Fitting a nanobody to an acidic surface with nonpolar patches

The site considered here, on a bacterial DUF3630 family protein, mixes acidic side chains with exposed methionine and aromatic residues. A binder must cover the nonpolar groups without stranding the carboxylates, which are costly to remove from water unless they find new partners. All structures and binding changes described here are computed predictions, not observations.

Target sequence: MYVELEVDQEFAAICKQIKEENKSEAEWRLIESDSMFQTENYEGGFDATEMEFCFSYYDAAGREYWFQLPLAQVQEIAAGKSLKLYLREAEK

Starting nanobody sequence: QVQLVESGGGLVQAGGSLRLSCAASRSDVLIKSMGWYRQAPGKQRELVADIRMFGTTNYADSVKGRFTIARDNAKNTAYLQMNSLKPEDTAVYYCNAITMRDPREGLWGQGTQVTVSS

Co-folded model of the target and the binder:
Amino acid sequence: MYVELEVDQEFAAICKQIKEENKSEAEWRLIESDSMFQTENYEGGFDATEMEFCFSYYDAAGREYWFQLPLAQVQEIAAGKSLKLYLREAEK
Amino acid sequence: QVQLVESGGGLVQAGGSLRLSCAASRSDVLIKSMGWYRQAPGKQRELVADIRMFGTTNYADSVKGRFTIARDNAKNTAYLQMNSLKPEDTAVYYCNAITMRDPREGLWGQGTQVTVSS
């Protein structure tokens, strides 16, 4: 069903960028396409339909995984809390 | 529910140009990628071009240098500029979009006929 992944420094950096924006969910809803973030292995942004951040992760083999986090969890990761991500495979 | 609205097909002579458009019906849905596949009679549907949310493009070898894909993220709209068209480009062109919220679920347009006469 899903794969567990420990939050790494790469994804934590995205979460810190989101926290530094200092926006509420209502504010994130308003910026739609400007809510996009990308690093070497992660990409995503805020999805106003789900009211959550949605991301893709790409592993070393190029397989795509995806996951969603509410703003509160993004902020916890940015603050250095140890969390596990629950990823779903995009393709088999 | 998100729908894809396609426009821009038609009949053109070889060497001519067409521009296809594909707009998502909602602007508040995060679209990871948009692009086109095409299918000629008796052939399998093949990727033509796609463009990711940050602008990275991918083209089929058969269209490189002739086709250009672009997107306007504010409008959730993609454009395919098709130049130097050949009879071999004749096909039904299907817009495809993948959302960030569910990358396993693809959205498809109804298809647009492109016919290139010699």

Residues are numbered sequentially along each chain, not by an antibody convention. Every substitution is in the binder, whose three variable loops are CDR1, CDR2 and CDR3. Each trial alters the working design, meaning the best so far.

The first trial is L30T, in CDR1. The leucine rests against target M36 and G45, and its backbone hydrogen-bonds to target D47. Predicted affinity after L30T stands far below that of the working design, and no reliable pose emerges. Threonine, shorter and more polar, probably covers this patch poorly.

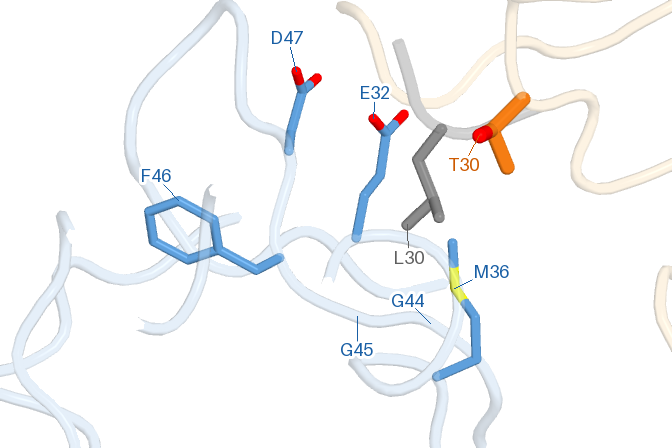
L30T near target M36, G45 and D47, with the old side chain gray, the new one orange and target residues blue. In every panel, a dashed line is a polar contact in that particular model; a bond that most other predictions lack is treated as absent in the text.

The second trial combines F54M in CDR2 with D102E in CDR3. F54 lies against target M36, F37 and Q38, and D102 against target W66. The variant's computed affinity seems lower than the working design's, and its placement is uncertain. Either the lost flat ring or the longer acid could be responsible.

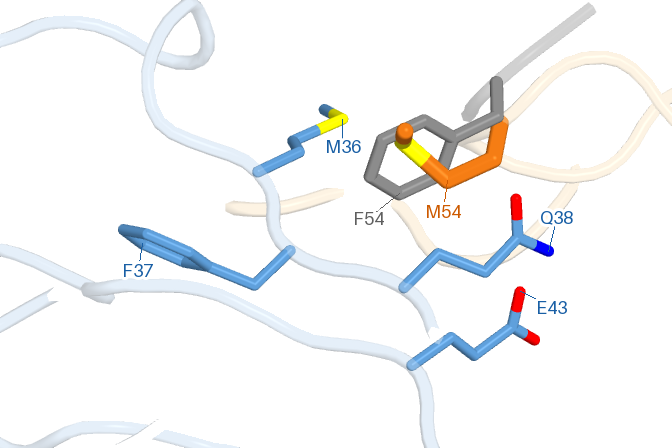
F54M near target M36, F37 and Q38.

Next come K32R in CDR1 and M100E in CDR3. The lysine forms a salt bridge with target E64, while the methionine contacts target C54 and F55. With both substitutions, binding is expected to decrease sharply, and the model settles on no pose. A carboxylate in place of methionine plausibly suits this acidic surface badly, but the arginine may also contribute.

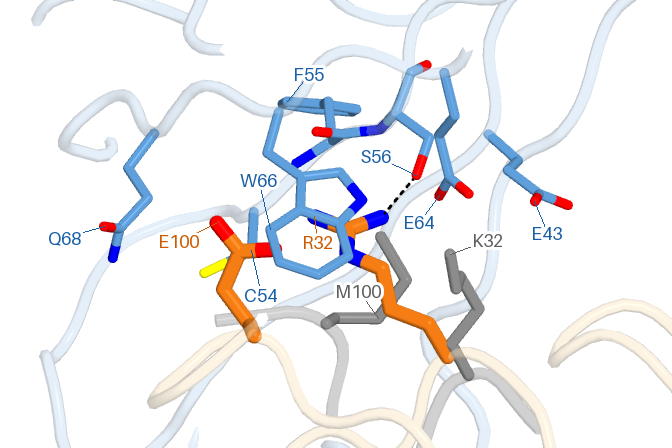
M100E and K32R near target C54, F55 and E64.

L30F puts an aromatic ring where leucine meets target M36 and G45. It is predicted to bind much more loosely than the working design, with no dependable pose. Since threonine also fares badly, the position seems to need leucine's shape as well as its nonpolar character.

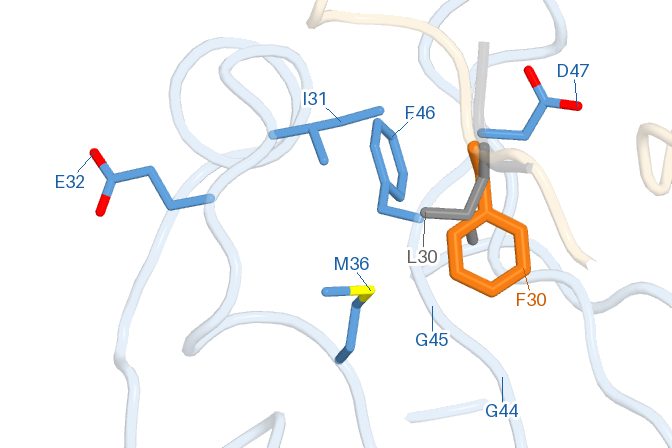
L30F near target M36, G45 and D47.

R104N replaces a CDR3 arginine that touches target A90. Predicted affinity stands about level with that of the working design. The asparagine contacts target A90 and E91 and hydrogen-bonds to the E91 backbone, while binder L30 and M100 pick up target G44 and S56, respectively. The added contacts bring no clear benefit, so the starting sequence remains the working design.

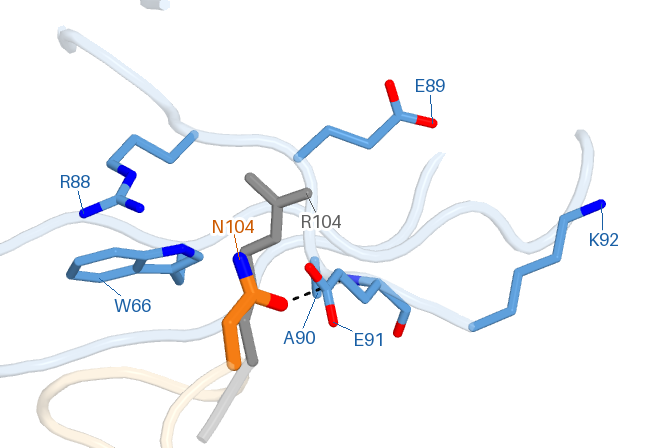
R104N near target A90 and E91.

The sixth trial pairs D28S in CDR1 with P103F in CDR3. D28 contacts target A48, and P103 sits against target E64, W66 and A90. The pair appears to lower computed affinity, and the binder cannot be placed with confidence. Losing proline's restraint could loosen CDR3, although the effect cannot be separated from that of removing the aspartate.

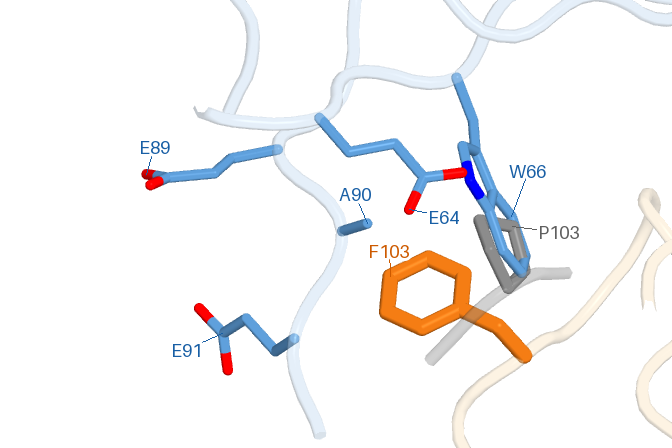
P103F near target E64, W66 and A90.

S27L and F54Y are tried together. S27, in CDR1, only grazes target E32, whereas F54 covers target M36, F37 and Q38. Binding is expected to fall far below that of the working design. No trustworthy pose shows whether the trouble lies with a leucine beside a carboxylate or with the added hydroxyl.

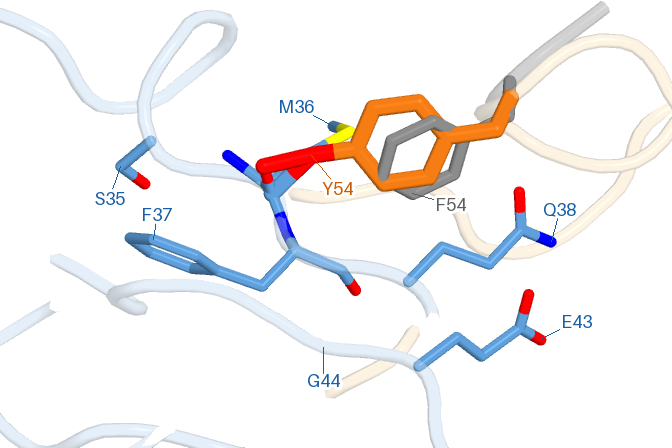
F54Y near target M36, F37 and Q38.

M100V shortens the side chain that reaches target C54 and F55. The prediction is for much looser binding, with no well-defined pose. Valine is also nonpolar, so methionine's reach and unbranched flexibility probably matter.

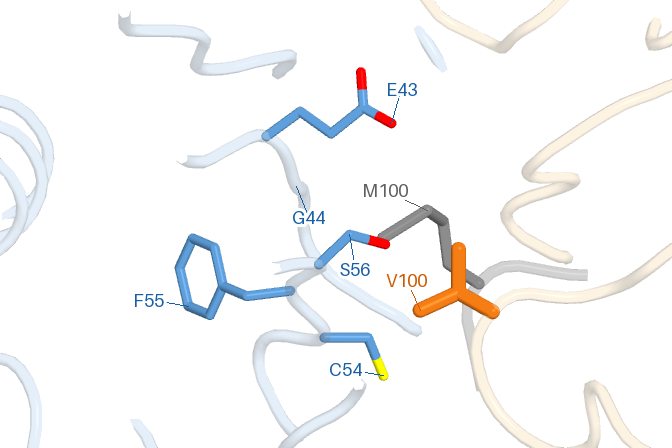
M100V near target C54, F55 and S56.

F54Y is now tried alone, adding a hydroxyl to the ring against target M36, F37 and Q38. Predicted affinity stands below that of the working design, and the pose is unresolved. The hydroxyl may lack room or a partner. The loss is smaller than with S27L included, suggesting that the leucine carries a cost of its own.

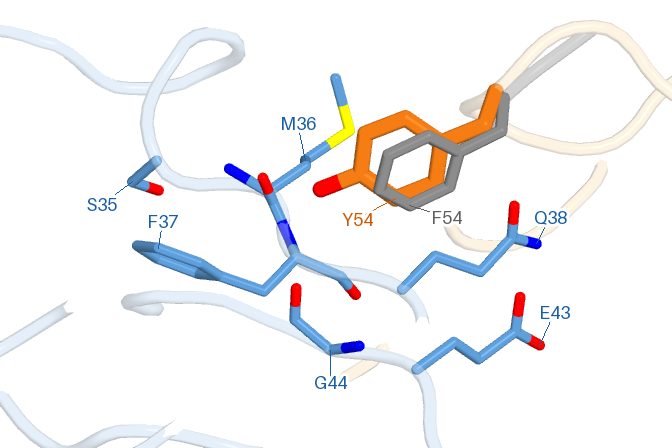
F54Y near target M36, F37 and Q38, with the variant laid onto the earlier design's pose.

The tenth trial combines V29I in CDR1 with R104N. The valine has only glancing contact with target D47 and T49, and the arginine touches target A90. This variant's computed affinity appears higher than the working design's. I29 packs against target T49, N104 hydrogen-bonds to the backbone of target E91, and binder M100 reaches target S56. Because R104N alone is about neutral, isoleucine's extra carbon probably supplies the gain, though the two might cooperate. Both substitutions enter the working design.

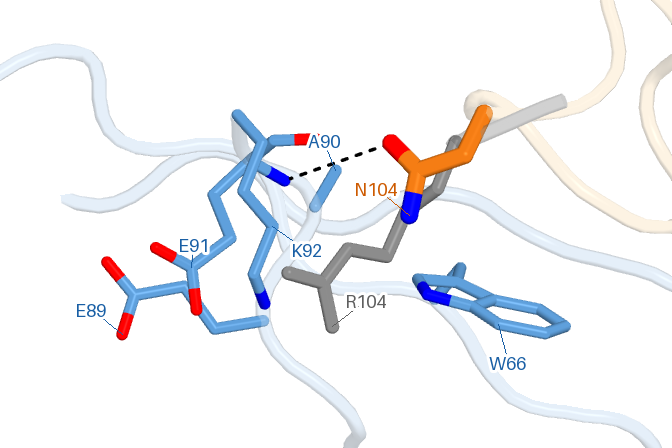
R104N near target A90 and E91.

R26Q changes a CDR1 arginine that also lies against target T49. Binding is expected to decrease. The glutamine only brushes T49, so the likely cause is lost reach, perhaps along with the loss of a positive charge near an acidic surface.

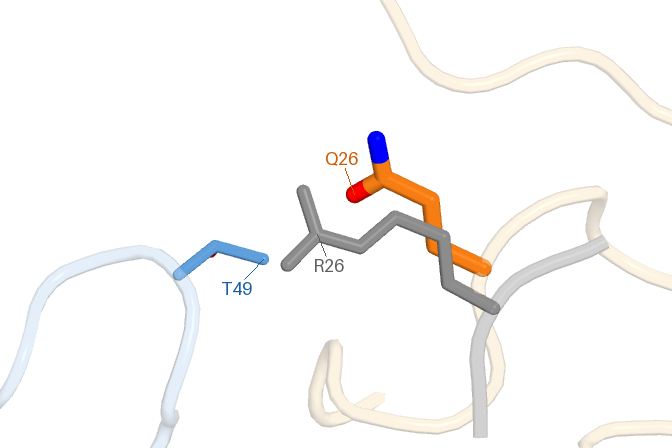
R26Q near target T49.

T56I alters a CDR2 residue with no persistent target contact. Its predicted binding is essentially indistinguishable from that of the working design. Isoleucine finds no lasting contact either, which probably explains the indifference, and threonine stays.

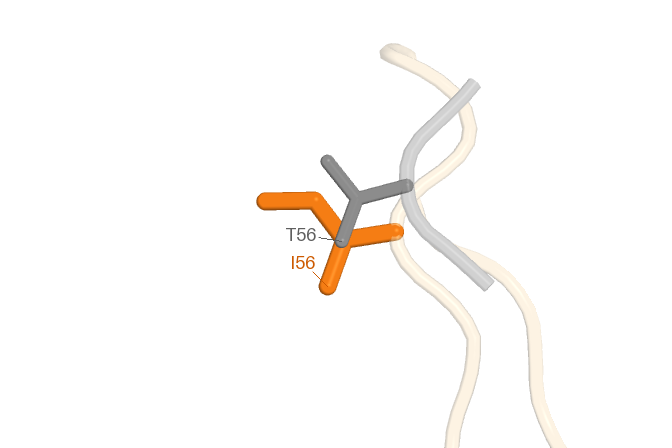
T56I, with no target residue close enough to be drawn.

R52N in CDR2 is next combined with N104K. R52 forms a salt bridge with target E43 and a hydrogen bond with target Y58, while N104 bonds to the backbone of target E91. Predicted affinity stands below that of the working design, and no convincing pose is found. Both substitutions replace hydrogen-bonding partners of the target, so either could account for the decline.

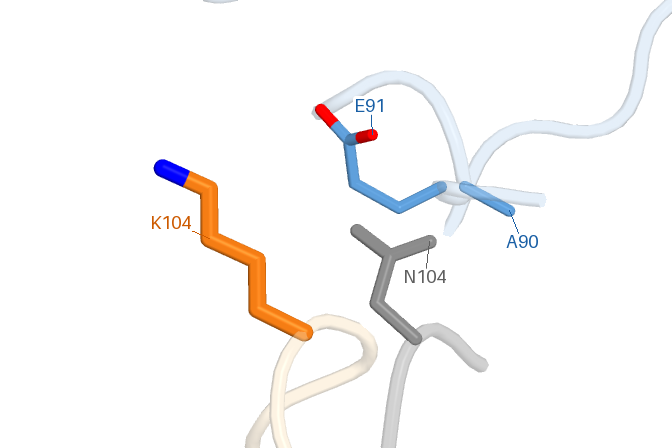
N104K near target A90 and E91.

R52H, on its own, replaces the same arginine, the partner of target E43 and Y58. The variant's computed affinity appears much higher, and it becomes the working design. Histidine hydrogen-bonds to E43, but the salt bridge and the Y58 bond are gone, and binder framework residue N73 no longer touches target M36. These contacts do not explain the gain. Possibly a compact ring satisfies the carboxylate with less crowding than a long, flexible arginine.

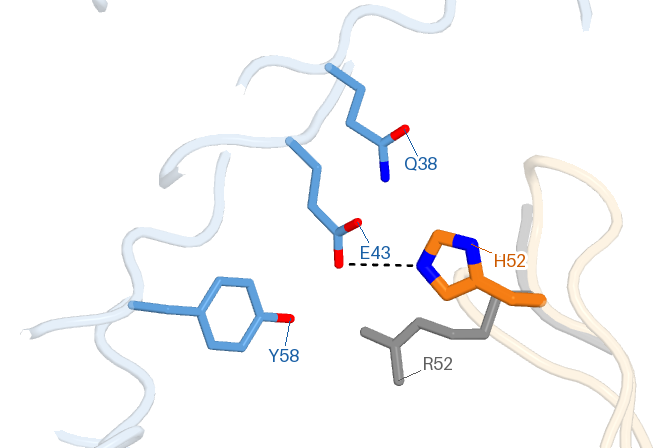
R52H near target Q38, E43 and Y58.

The fifteenth trial pairs H52S with N104D, changing the residues that hydrogen-bond to target E43 and the backbone of target E91. Binding is expected to decrease. S52 makes no lasting contact. D104 keeps the backbone bond and forms a salt bridge with target R88, but sits near the like charge of E91. The rest of CDR3 changes partners: D102 leaves target W66 for R88, M100 trades contact with target E43 for a backbone bond to W66, and R101 loses its backbone bond to target Q68. The new salt bridges apparently fail to offset the losses, which cannot be assigned to one substitution.

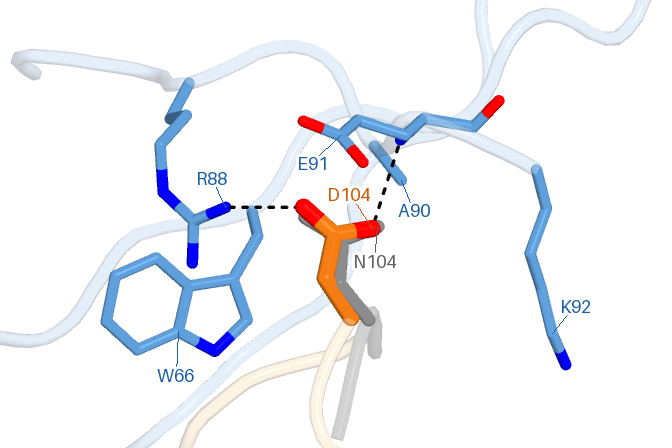
N104D near target R88 and E91.

D28N removes the charge from a residue that touches target A48 and shares a backbone hydrogen bond with it. Much looser binding is predicted. The asparagine keeps both interactions and adds contact with target E32, yet binder R26 and I29 both lose target T49. The aspartate may therefore help hold CDR1 in position for its neighbors.

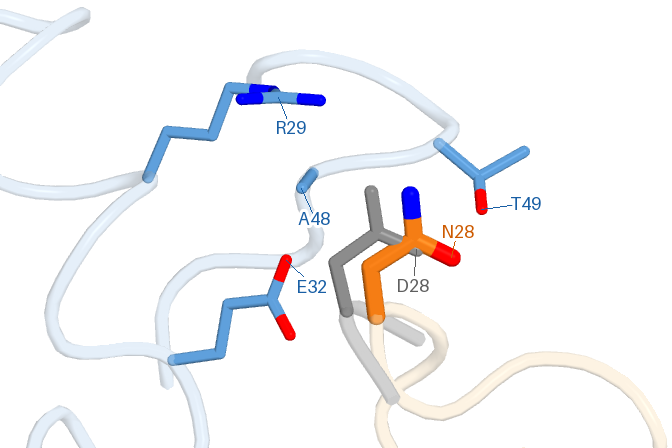
D28N near target E32, A48 and T49.

F54W and D102K enlarge the ring against target M36, F37 and Q38 and reverse the charge beside target W66. Predicted affinity stands far below that of the working design, with no credible pose. Tryptophan may be too bulky, or lysine may disturb CDR3; this trial cannot distinguish the two.

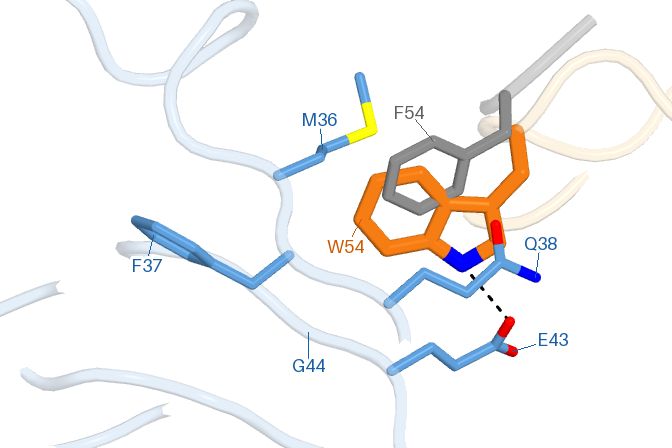
F54W near target M36, F37 and Q38.

I29P replaces the isoleucine that rests against target T49. Computed affinity appears much lower. Proline makes no sustained contact, binder R26 and R101 lose their interactions with T49, and the backbone bond from binder L30 to target D47 disappears. Binder N104 gains contact with target A90, but proline's constrained backbone probably distorts CDR1 at a much greater cost.

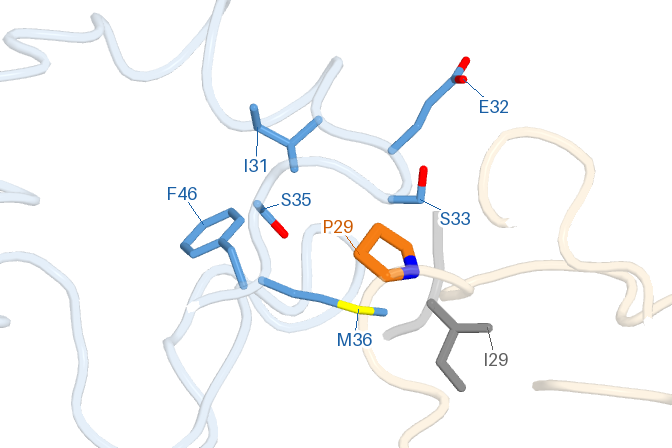
I29P near target E32, S33 and M36, with the old binder laid onto the new pose.

R101H and N104Y both alter CDR3. R101 hydrogen-bonds to target T49, contacts target E50 and makes a backbone bond to target Q68, while N104 touches target E91 and bonds to its backbone. Binding is expected to decrease greatly. H101 contacts target D47, T49 and E50 without the former hydrogen bonds. Y104 lies against target W66, R88 and E91 and bonds to the backbone of target E89. Binder D28 gains a salt bridge with target R29, but binder R26 and I29 lose T49, and M100 loses target E43. The pair seems to unsettle the wider interface, and neither substitution can be singled out.

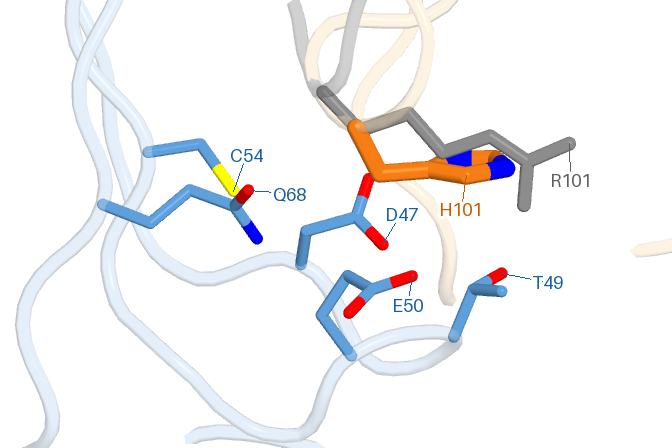
R101H near target D47, T49 and E50.

The best design overall carries V29I, R52H and R104N. It is predicted to bind far better than the starting nanobody, although its modelled interface is only moderately certain.

Final sequence: QVQLVESGGGLVQAGGSLRLSCAASRSDILIKSMGWYRQAPGKQRELVADIHMFGTTNYADSVKGRFTIARDNAKNTAYLQMNSLKPEDTAVYYCNAITMRDPNEGLWGQGTQVTVSS

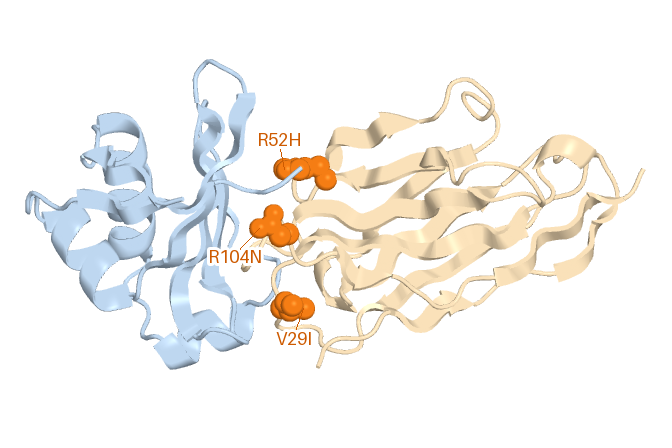
The whole final complex, with the target pale blue, the binder pale orange and side chains that differ from the start as orange spheres.

The predictions favor closely fitted nonpolar side chains at the core of this interface: leucine at binder position 30 and phenylalanine at 54 around target M36, and methionine at 100 reaching target C54, F55 and S56. Around target A48 and T49, they favor arginine at binder position 26, aspartate at 28 and isoleucine at 29. Lost contact with T49 repeatedly accompanies weaker predicted binding. Opposite target E43, histidine at binder position 52 is strongly preferred to arginine, despite giving up a salt bridge.

Binder K32 pairs with target E64, and binder R101, D102 and P103 span target T49, E50, Q68 and W66. These residues seem worth keeping, though they are changed only in pairs. Binder position 104 accepts arginine or asparagine, and 56 accepts threonine or isoleucine. The predictions argue against reshaping the fitted nonpolar side chains, adding a hydroxyl at binder position 54, neutralizing 28 or placing proline at 29, and against gaining new contacts at the expense of those that seat CDR1.